Interviewer: What surface does this nanobody cover on its target, an AbiV family abortive infection protein from Flavobacterium?

The target sequence is: MHYLEVDYRASSLNMVIKGLSSSIKEFQRSGEKNKWYDALFFLEDSEHIFGLAFIAFQNYINASIKDLTEQGGKQLQLEHYKHGDILPASGYTNIELIICLANYIKHKEDDNEEFHKHTKRVLSQFNLNTDKQCDITESAVFRGLDILDENWDLIAIKDSVLRWRKSAAAQILGTSDSGF

The starting nanobody is: EVQLVESGGGLVQAGDSLRLSCTASGRTSNLKVMAWFRQAPGKEREFVSVIRWSSGSTDYADSVRGRFSISADSAKNTVYLQMNSLKPEDTAVYYCAVSESSLIDRFLVEYLMDHWGQGTQVTVSS

The two are predicted to dock like this:
């Protein structure tokens, strides 16, 4: 087994995503207990938590590409994002969408720059809102979650990212099963 | 440009049954969830039932569970609400609503609805 095939980053990603998922559930329980804590408050609070999950996925994905290739660079990243699952009617992968949602949330409150052209192109292909100012119910975070998992399940999304890591390792390093 | 047409409301006696229909037309290809809400006079609008097209998964408000049944005919873009064992407390305007979001969480579902019908009156007399 090539030593880079061992995914030593997986356990910390698992723990972070478990914690963020628990935080979402805690806000849901607040809505059940407090009449004043309505769904709009929940959406506003949870957007930040889902955003942190996308950023954690982005960090894991980019670090994994660097581990596997021992190189850096935007072009190399873009190439290897394509090892994800192809999403219906788009031609883009779940990994490409996750990266763009992470960029969206990191920069949505930045006064002085538009989103990067690639981020705008990917979000637009999914009919997601590319404006920095929008109603919370139209945020690209929640509409992106609808595409990634119909129940907004961060654990399910994390599992798809871990599957990408295995696919990326196979493509970059070759498989031990291939005998090449 | 989604349009919702509700039908089937009316005046009935307690214990009777009634079936509501809601048909969606226009740009319906992205719709994933259809739901019923109701608003009694002087009260806030409340969730009644929801169905997801892809899986047929459903949920119900506790006040109607076991008495009401939601179903869908995807070929006709139509959702039905079968209301059995009606009570005076069920008197309300019933609204159909649809969403492009796949989520059916009853805490969130009302805020994720993209299009609303104009409502149909259901009156249950004792």
């Amino acid at each position: 087994m090539h030593y880079l095939e061992v995914d030593y980053r997986a356990s910390s990603l698992n723990m972070v995503i478990k914690g963020l998922s628990s935080s979402i559930k805690e806000f849901q329980r607040s809505g059940e207990k407090n009449k004043w804590y309505d769904a709009l408050f929940f959406l506003e609070d949870s957007e930040h938590i889902f955003g942190l999950a996308f950023i954690a996925f982005q960090n894991y994905i980019n670090a994994s590409i660097k581990d596997l290739t021992e190189q850096g660079g935007k072009q190399l990243q873009l190439e290897h994002y394509k090892h994800g699952d192809i999403l219906p009617a788009s031609g883009y992968t779940n990994i490409e969408l996750i990266i763009c949602l992470a960029n969206y949330i990191k920069h949505k409150e930045d006064d002085n720059e538009e989103f990067h052209k690639h981020t705008k192109r990917v979000l637009s292909q999914f009919n997601l809102n590319t404006d920095k100012q929008c109603d919370i119910t139209e945020s690209a975070v929640f509409r992106g979650l609808d595409i990634l998992d119909e129940n907004w399940d961060l654990i399910a999304i994390k599992d798809s990212v871990l599957r990408w890591r295995k696919s990326a390792a196979a493509q970059i390093l070759g498989t031990s099963d291939s005998g090449f | 440009e989604v349009q919702l047409v509700e039908s089937g409301g009316g005046l009935v006696q307690a214990g009777d049954s009634l079936r509501l229909s809601c048909t969606a037309s226009g740009r319906t290809s992205n719709l994933k969830v259809m739901a019923w809400f109701r608003q009694a006079p002087g009260k806030e609008r409340e969730f009644v039932s929801v169905i997801r097209w892809s899986s047929g998964s459903t949920d119900y408000a506790d006040s109607v569970r076991g008495r009401f049944s939601i179903s869908a005919d995807s070929a006709k873009n139509t959702v039905y609400l079968q209301m059995n064992s009606l009570k005076p407390e069920d008197t309300a305007v019933y609204y159909c609503a649809v969403s492009e979001s796949s989520l059916i969480d009853r805490f969130l579902v009302e805020y994720l609805m993209d299009h609303w019908g104009q409502g149909t009156q259901v009156t249950v007399s004792s």

Designer: Mainly through CDR3, it covers a greasy helical patch at target A39, L40 and F42, along with helical R143 and D146 and a loop carrying E150, N151 and W152. Numbering is sequential along each chain, not by antibody convention. All structures and binding effects here are computed, not measured. Each design is compared with the best so far, the reference.

Interviewer: Binder S54, in CDR2, grazes target E150, and Y111, in CDR3, rests on A39 and L40. True or false: S54→K + Y111→F would boost predicted affinity.

Designer: False; it stays about level, so the reference stands. F111 adds target L43 and T137, while K54 finds no steady partner.

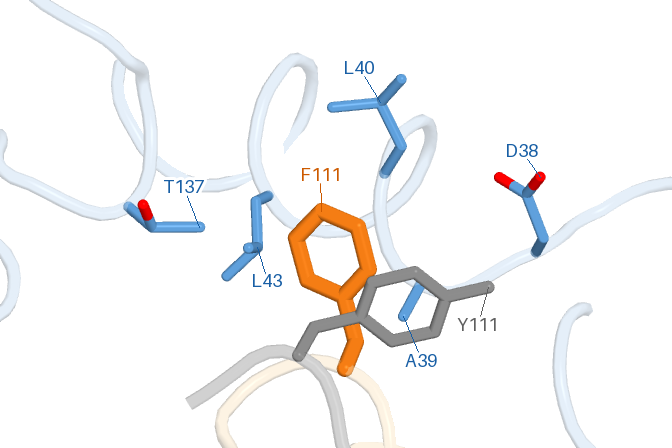
Y111→F beside target A39, L40, L43 and T137, with the old side chain gray, the new one orange and target residues blue. These views use one predicted model apiece and draw its polar contacts as dashes; the text goes by what most predictions agree on, which may be fewer bonds.

Interviewer: Binder S102, in CDR3, lies against target E150 and hydrogen-bonds to its backbone. Will the target be bound less tightly after S102→N?

Designer: Yes, less tightly in the prediction, with no reliable pose. Asparagine may be too bulky so near the target's backbone.

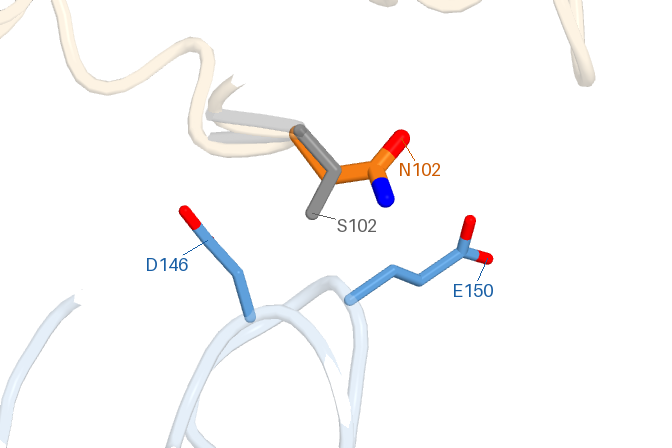
S102→N with target D146 and E150.

Interviewer: Binder D114, in CDR3, forms a salt bridge with target R143. If S102→A + D114→E were made, would binding suffer?

Designer: No, it is predicted to hold roughly steady, and neither is kept. E114 preserves the bridge, and A102 meets E150 without the hydrogen bond. Smallness may matter more at 102 than the hydroxyl.

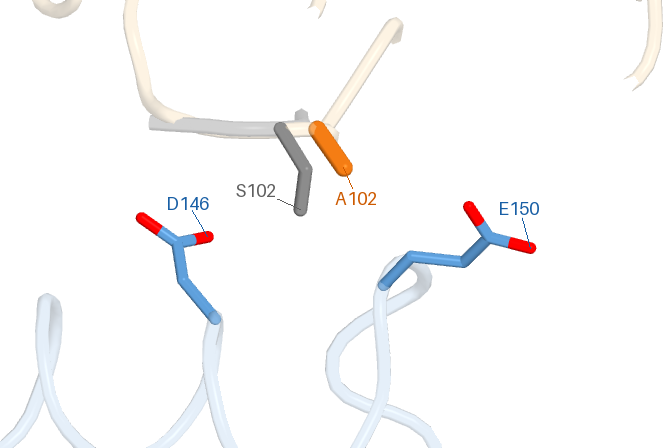
S102→A with target D146 and E150.

Interviewer: Binder F107, in CDR3, covers target G31, D38, A39 and F42. True or false: F107→R would boost affinity.

Designer: False; computed affinity barely moves, and phenylalanine stays. R107 keeps G31 and hydrogen-bonds to the backbone of Q28 and Y37, while binder L108 reaches L43. These gains perhaps offset the lost ring.

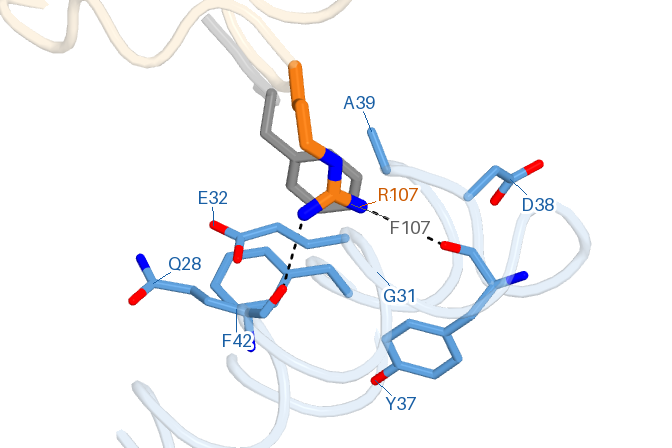
F107→R among target Q28, G31, Y37, D38, A39 and F42.

Interviewer: Binder D105, in CDR3, hydrogen-bonds to target Q28, and Y111 sits on A39 and L40. Will binding be less tight after D105→N + Y111→L?

Designer: No, it is predicted to be tighter, and this becomes the reference. N105 only brushes Q28, while L111 adds L43 and T137. Leucine plausibly suits that greasy patch, but phenylalanine made the same contacts without a gain, and neither replacement can take sole credit.

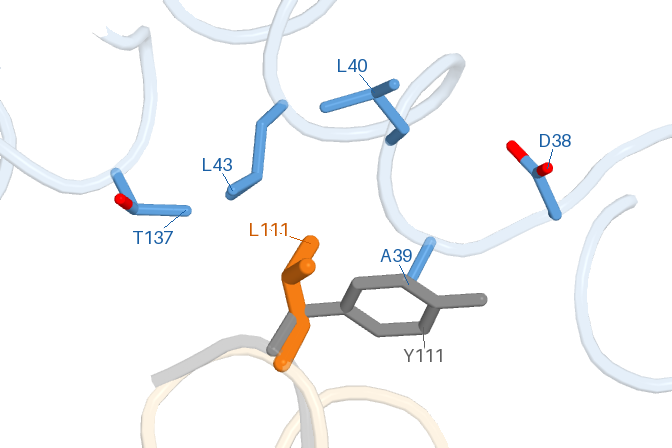
Y111→L with target A39, L40, L43 and T137.

Interviewer: Binder R52, in CDR2, salt-bridges to target E150 and hydrogen-bonds to N151. L103, in CDR3, leans on N151 and W152. Would binding suffer with R52→N + L103→V?

Designer: Yes, predicted binding suffers badly, and no convincing pose emerges. Both side chains get shorter and the charge disappears, probably loosening the hold on the target's loop.

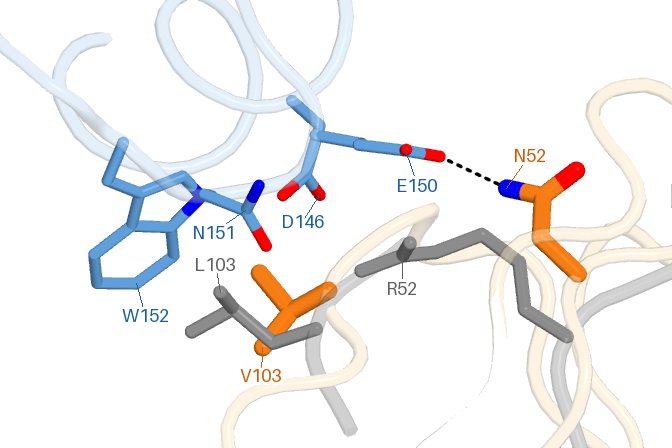
R52→N + L103→V near target E150, N151 and W152.

Interviewer: In CDR3, binder S101 hydrogen-bonds to target D146, and L108 contacts A39 and F42. True or false: S101→G + L108→D would boost affinity.

Designer: False; predicted affinity falls sharply, leaving the placement uncertain. Burying a carboxylate against nonpolar residues is likely costly, though glycine could also loosen the loop.

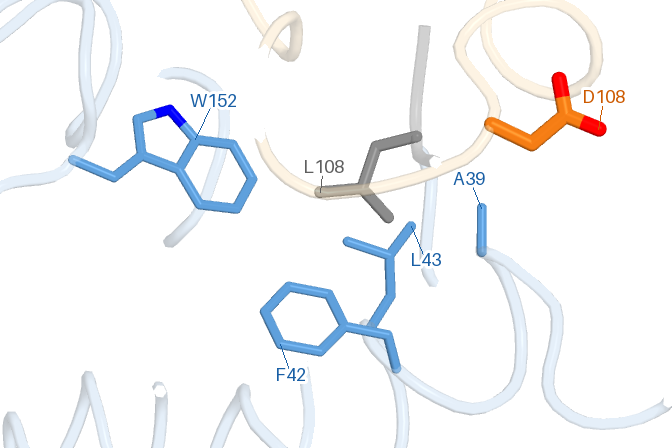
L108→D with target A39, F42, L43 and W152.

Interviewer: Binder L111 touches target A39, L40, L43 and T137, and its neighbor L112 touches W152. Will the target be held less tightly after L111→W + L112→I?

Designer: Yes, far less tightly by prediction, with no trustworthy pose. Tryptophan may overfill the site, or branched isoleucine may fit poorly; the pair doesn't separate them.

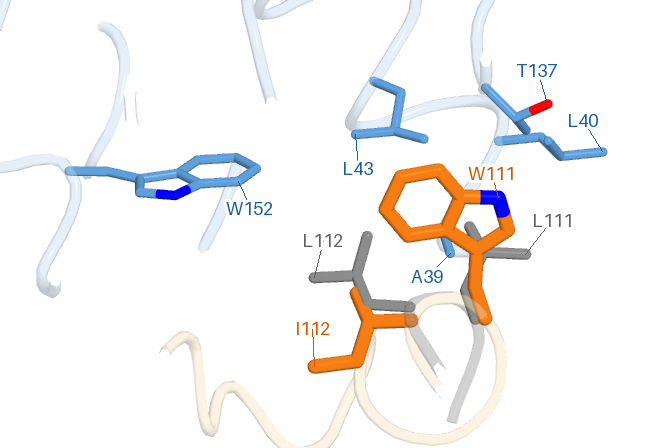
L111→W + L112→I with target A39, L40, L43, T137 and W152.

Interviewer: Binder N105 skims target Q28, and L108 lies on A39 and F42. If N105→Y + L108→D were made, would binding suffer?

Designer: Yes, severely in the model, which cannot place the binder reliably. Both designs with D108 fare this way, casting suspicion on the charge, although each carries another replacement.

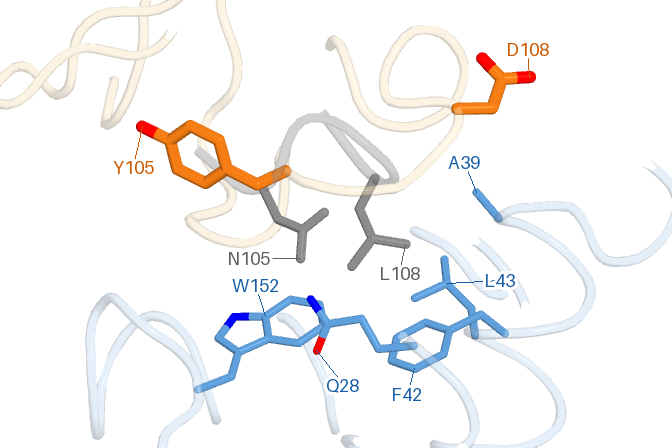
N105→Y + L108→D, laid onto the earlier design's pose, with target Q28, A39, F42 and L43.

Interviewer: Binder S101 has its hydrogen bond to target D146. True or false: S101→L would boost affinity.

Designer: True, predicted affinity rises greatly, making this the reference. L101 nestles against R143 and D146, probably covering surface that serine left open. D146 gains a salt bridge from binder K32 and a hydrogen bond from S102, which lets go of the E150 backbone. Binder L108 also reaches L43.

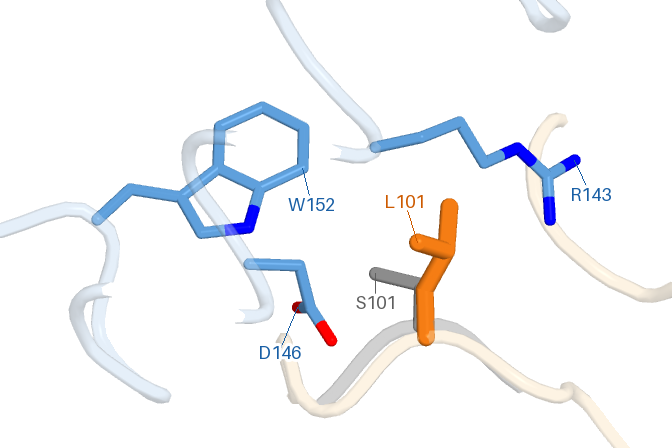
S101→L with target R143, D146 and W152.

Interviewer: Binder L103 rests on target N151 and W152. D114 pairs with R143 but sits near the like-charged E138. Will binding be less tight after L103→Y + D114→I?

Designer: Yes, it is predicted to weaken. Y103 keeps leucine's partners and hydrogen-bonds to Q28 and, through its backbone, D146. I114 has no lasting contact, binder E100 takes up R143, and L112 leaves W152. Either the bulkier ring or the lost acid could be responsible.

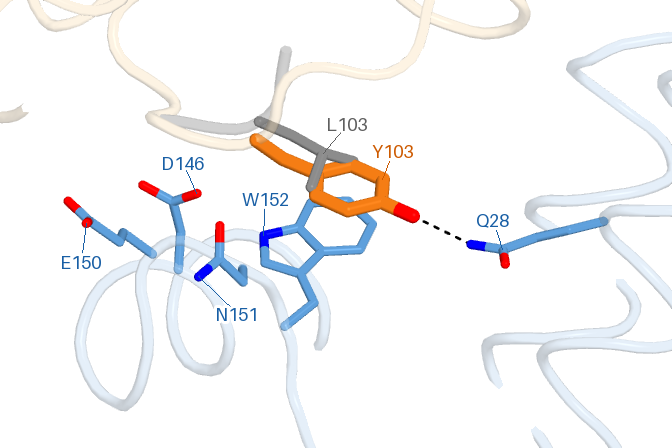
L103→Y with target Q28, D146, E150, N151 and W152.

Interviewer: If L103→G alone removed that side chain from target N151 and W152, would binding suffer?

Designer: Yes, modelled binding suffers. The glycine backbone hydrogen-bonds to D146 and E150, while binder F107 reaches Y37 and L108 reaches W152. Apparently none of this replaces leucine's packing.

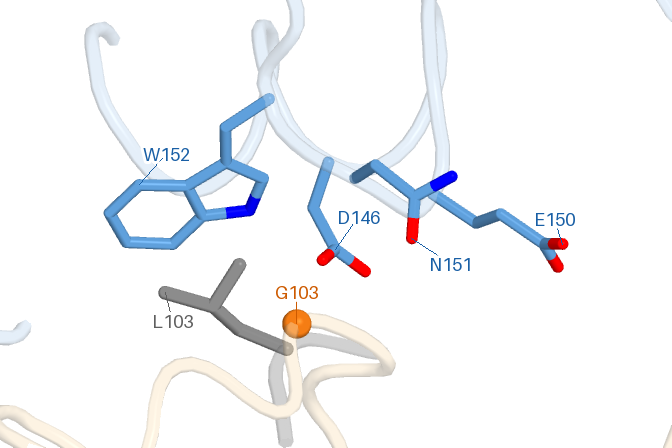
L103→G with target D146, E150, N151 and W152.

Interviewer: Binder L108 now touches target A39, F42 and L43, with L103 still on N151 and W152. True or false: L103→Y + L108→I would boost affinity.

Designer: False; computed affinity drops steeply, and the binder docks differently. Y103 lies on R143 and W152 and hydrogen-bonds to D146, while I108 meets F42 and W152. The new shapes may not fit the original arrangement together.

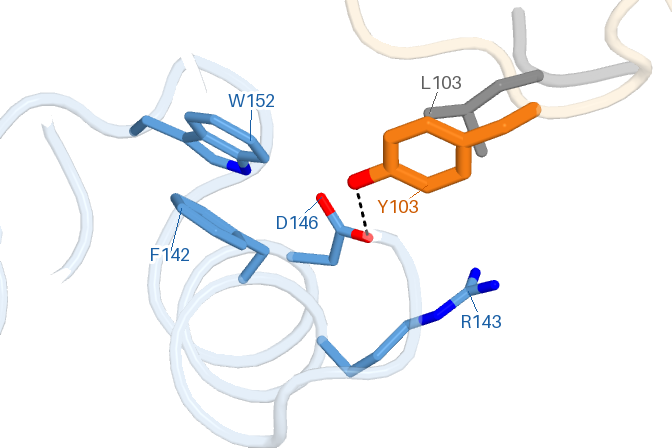
L103→Y, with the old binder laid onto the new pose, beside target F142, R143, D146 and W152.

Interviewer: Binder V33, in CDR1, has no steady target contact, while L108 has A39, F42 and L43. Will binding be less tight after V33→L + L108→V?

Designer: No, tighter by prediction, so this becomes the reference. L33 likewise has no steady contact, and V108 keeps F42 and L43. Binder E100 gains R143, L101 gains W152 and F107 gains Q28. Meanwhile L111 loses T137, L112 eases off W152, and R52 loses a hydrogen bond to the E150 backbone. CDR3 may settle better, but either replacement could cause that.

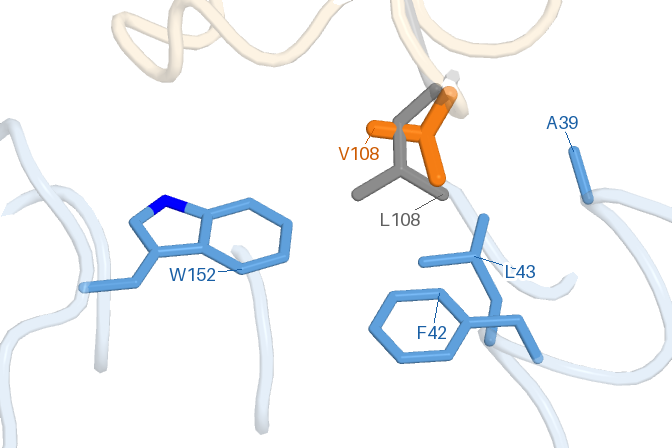
L108→V with target A39, F42, L43 and W152.

Interviewer: Binder R52 retains its salt bridge to target E150 and hydrogen bond to N151. If R52→L were made, would binding suffer?

Designer: Yes, predicted binding suffers greatly. L52 hardly reaches E150, and binder L112 replaces L101 on W152. Leucine offers neither charge nor a side-chain hydrogen bond, which likely explains the loss.

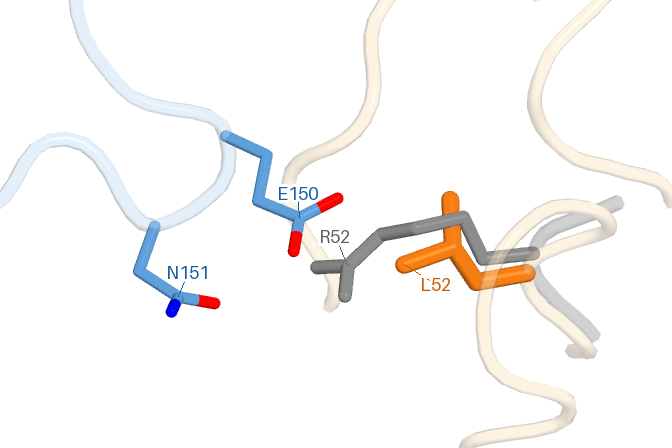
R52→L with target E150 and N151.

Interviewer: In this reference, binder N105 hydrogen-bonds to target Q28. True or false: N105→T would boost affinity.

Designer: False; predicted affinity goes down. T105 only grazes Q28, although binder F107 gains E32 and L111 regains T137. Threonine may be too short, but N105 also lacked that bond in an earlier reference, so the explanation is tentative.

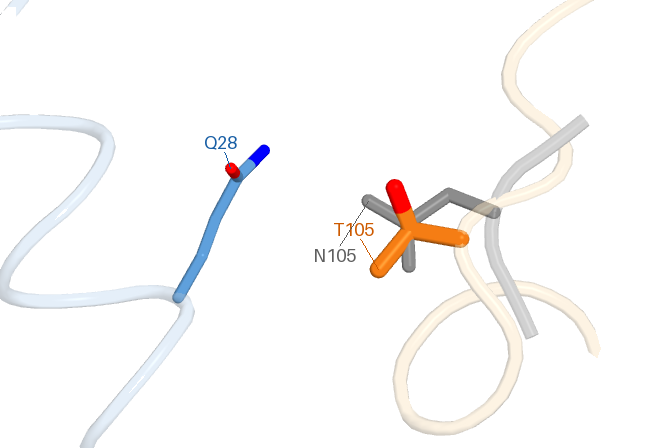
N105→T with target Q28.

Interviewer: Binder S54 now hydrogen-bonds to target E150, and L112 lightly touches L43, T137 and W152. Will binding be less tight after S54→E + L112→H?

Designer: Yes, it is expected to be much weaker, with no dependable pose. E54 could repel E150, and histidine brings polarity to mostly nonpolar surroundings. Either might be the cause.

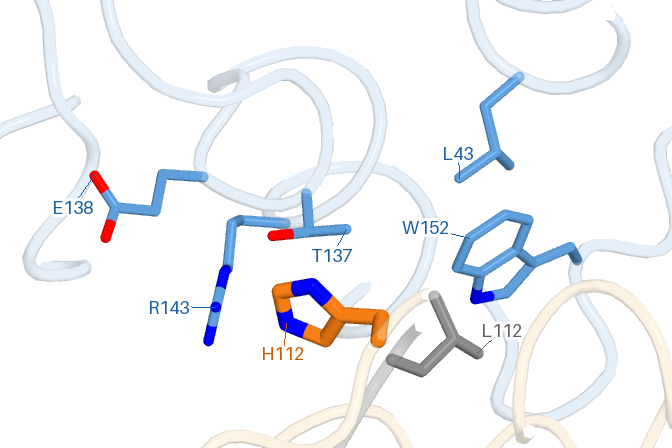
L112→H, laid onto the earlier design's pose, with target L43, T137, E138, R143 and W152.

Interviewer: If R52→S replaced the binder arginine that holds target E150 and N151, would binding suffer?

Designer: Yes, heavily in the prediction. S52 makes no stable contact and binder E100 loses R143, though L111 and L112 recover T137 and W152. Polarity alone seems insufficient without arginine's reach and charge.

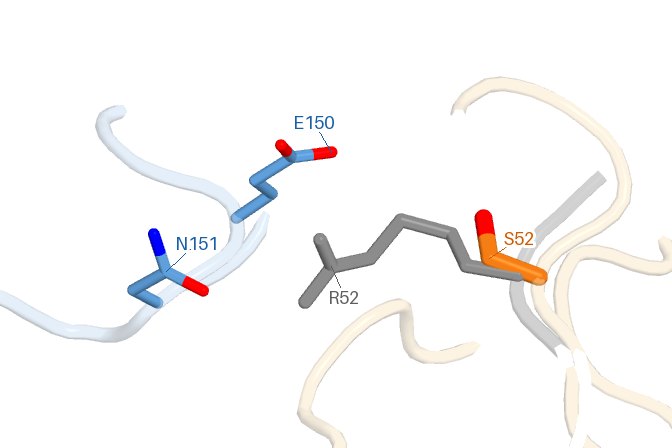
R52→S with target E150 and N151.

Interviewer: Which design comes out best overall?

Designer: The one carrying V33→L + S101→L + D105→N + L108→V + Y111→L. It is predicted to bind far better than the start, with a confidently modelled interface.

Its sequence is: EVQLVESGGGLVQAGDSLRLSCTASGRTSNLKLMAWFRQAPGKEREFVSVIRWSSGSTDYADSVRGRFSISADSAKNTVYLQMNSLKPEDTAVYYCAVSELSLINRFVVELLMDHWGQGTQVTVSS

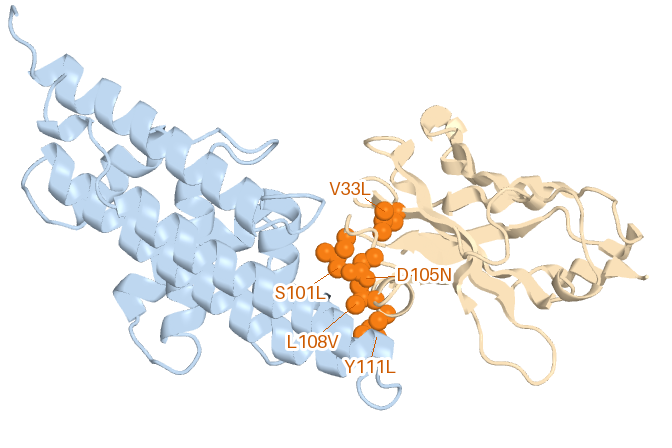
The whole final complex, with the target pale blue, the binder pale orange and side chains that differ from the start as orange spheres.

Interviewer: So what does this target want from a binder?

Designer: The predictions favor nonpolar packing flanked by complementary charges. Binder R52 holds target E150 and N151, and leucine at 101, the clearest single gain, covers R143, D146 and W152. They also favor a small residue at 102, leucine at 103 against N151 and W152, and asparagine over threonine at 105, facing Q28.

On the greasy patch, modest aliphatic side chains suit binder 108 and 111, while 107 accepts phenylalanine or arginine. Binder K32 pairs with D146, and E100 and D114 with R143, though none is tested alone.

The predictions argue against losing R52, enlarging 102 to asparagine or stripping 103 to glycine. On evidence from paired replacements only, they also discourage acids at 54 or 108, large rings at 103 or 111, and isoleucine or histidine at 112.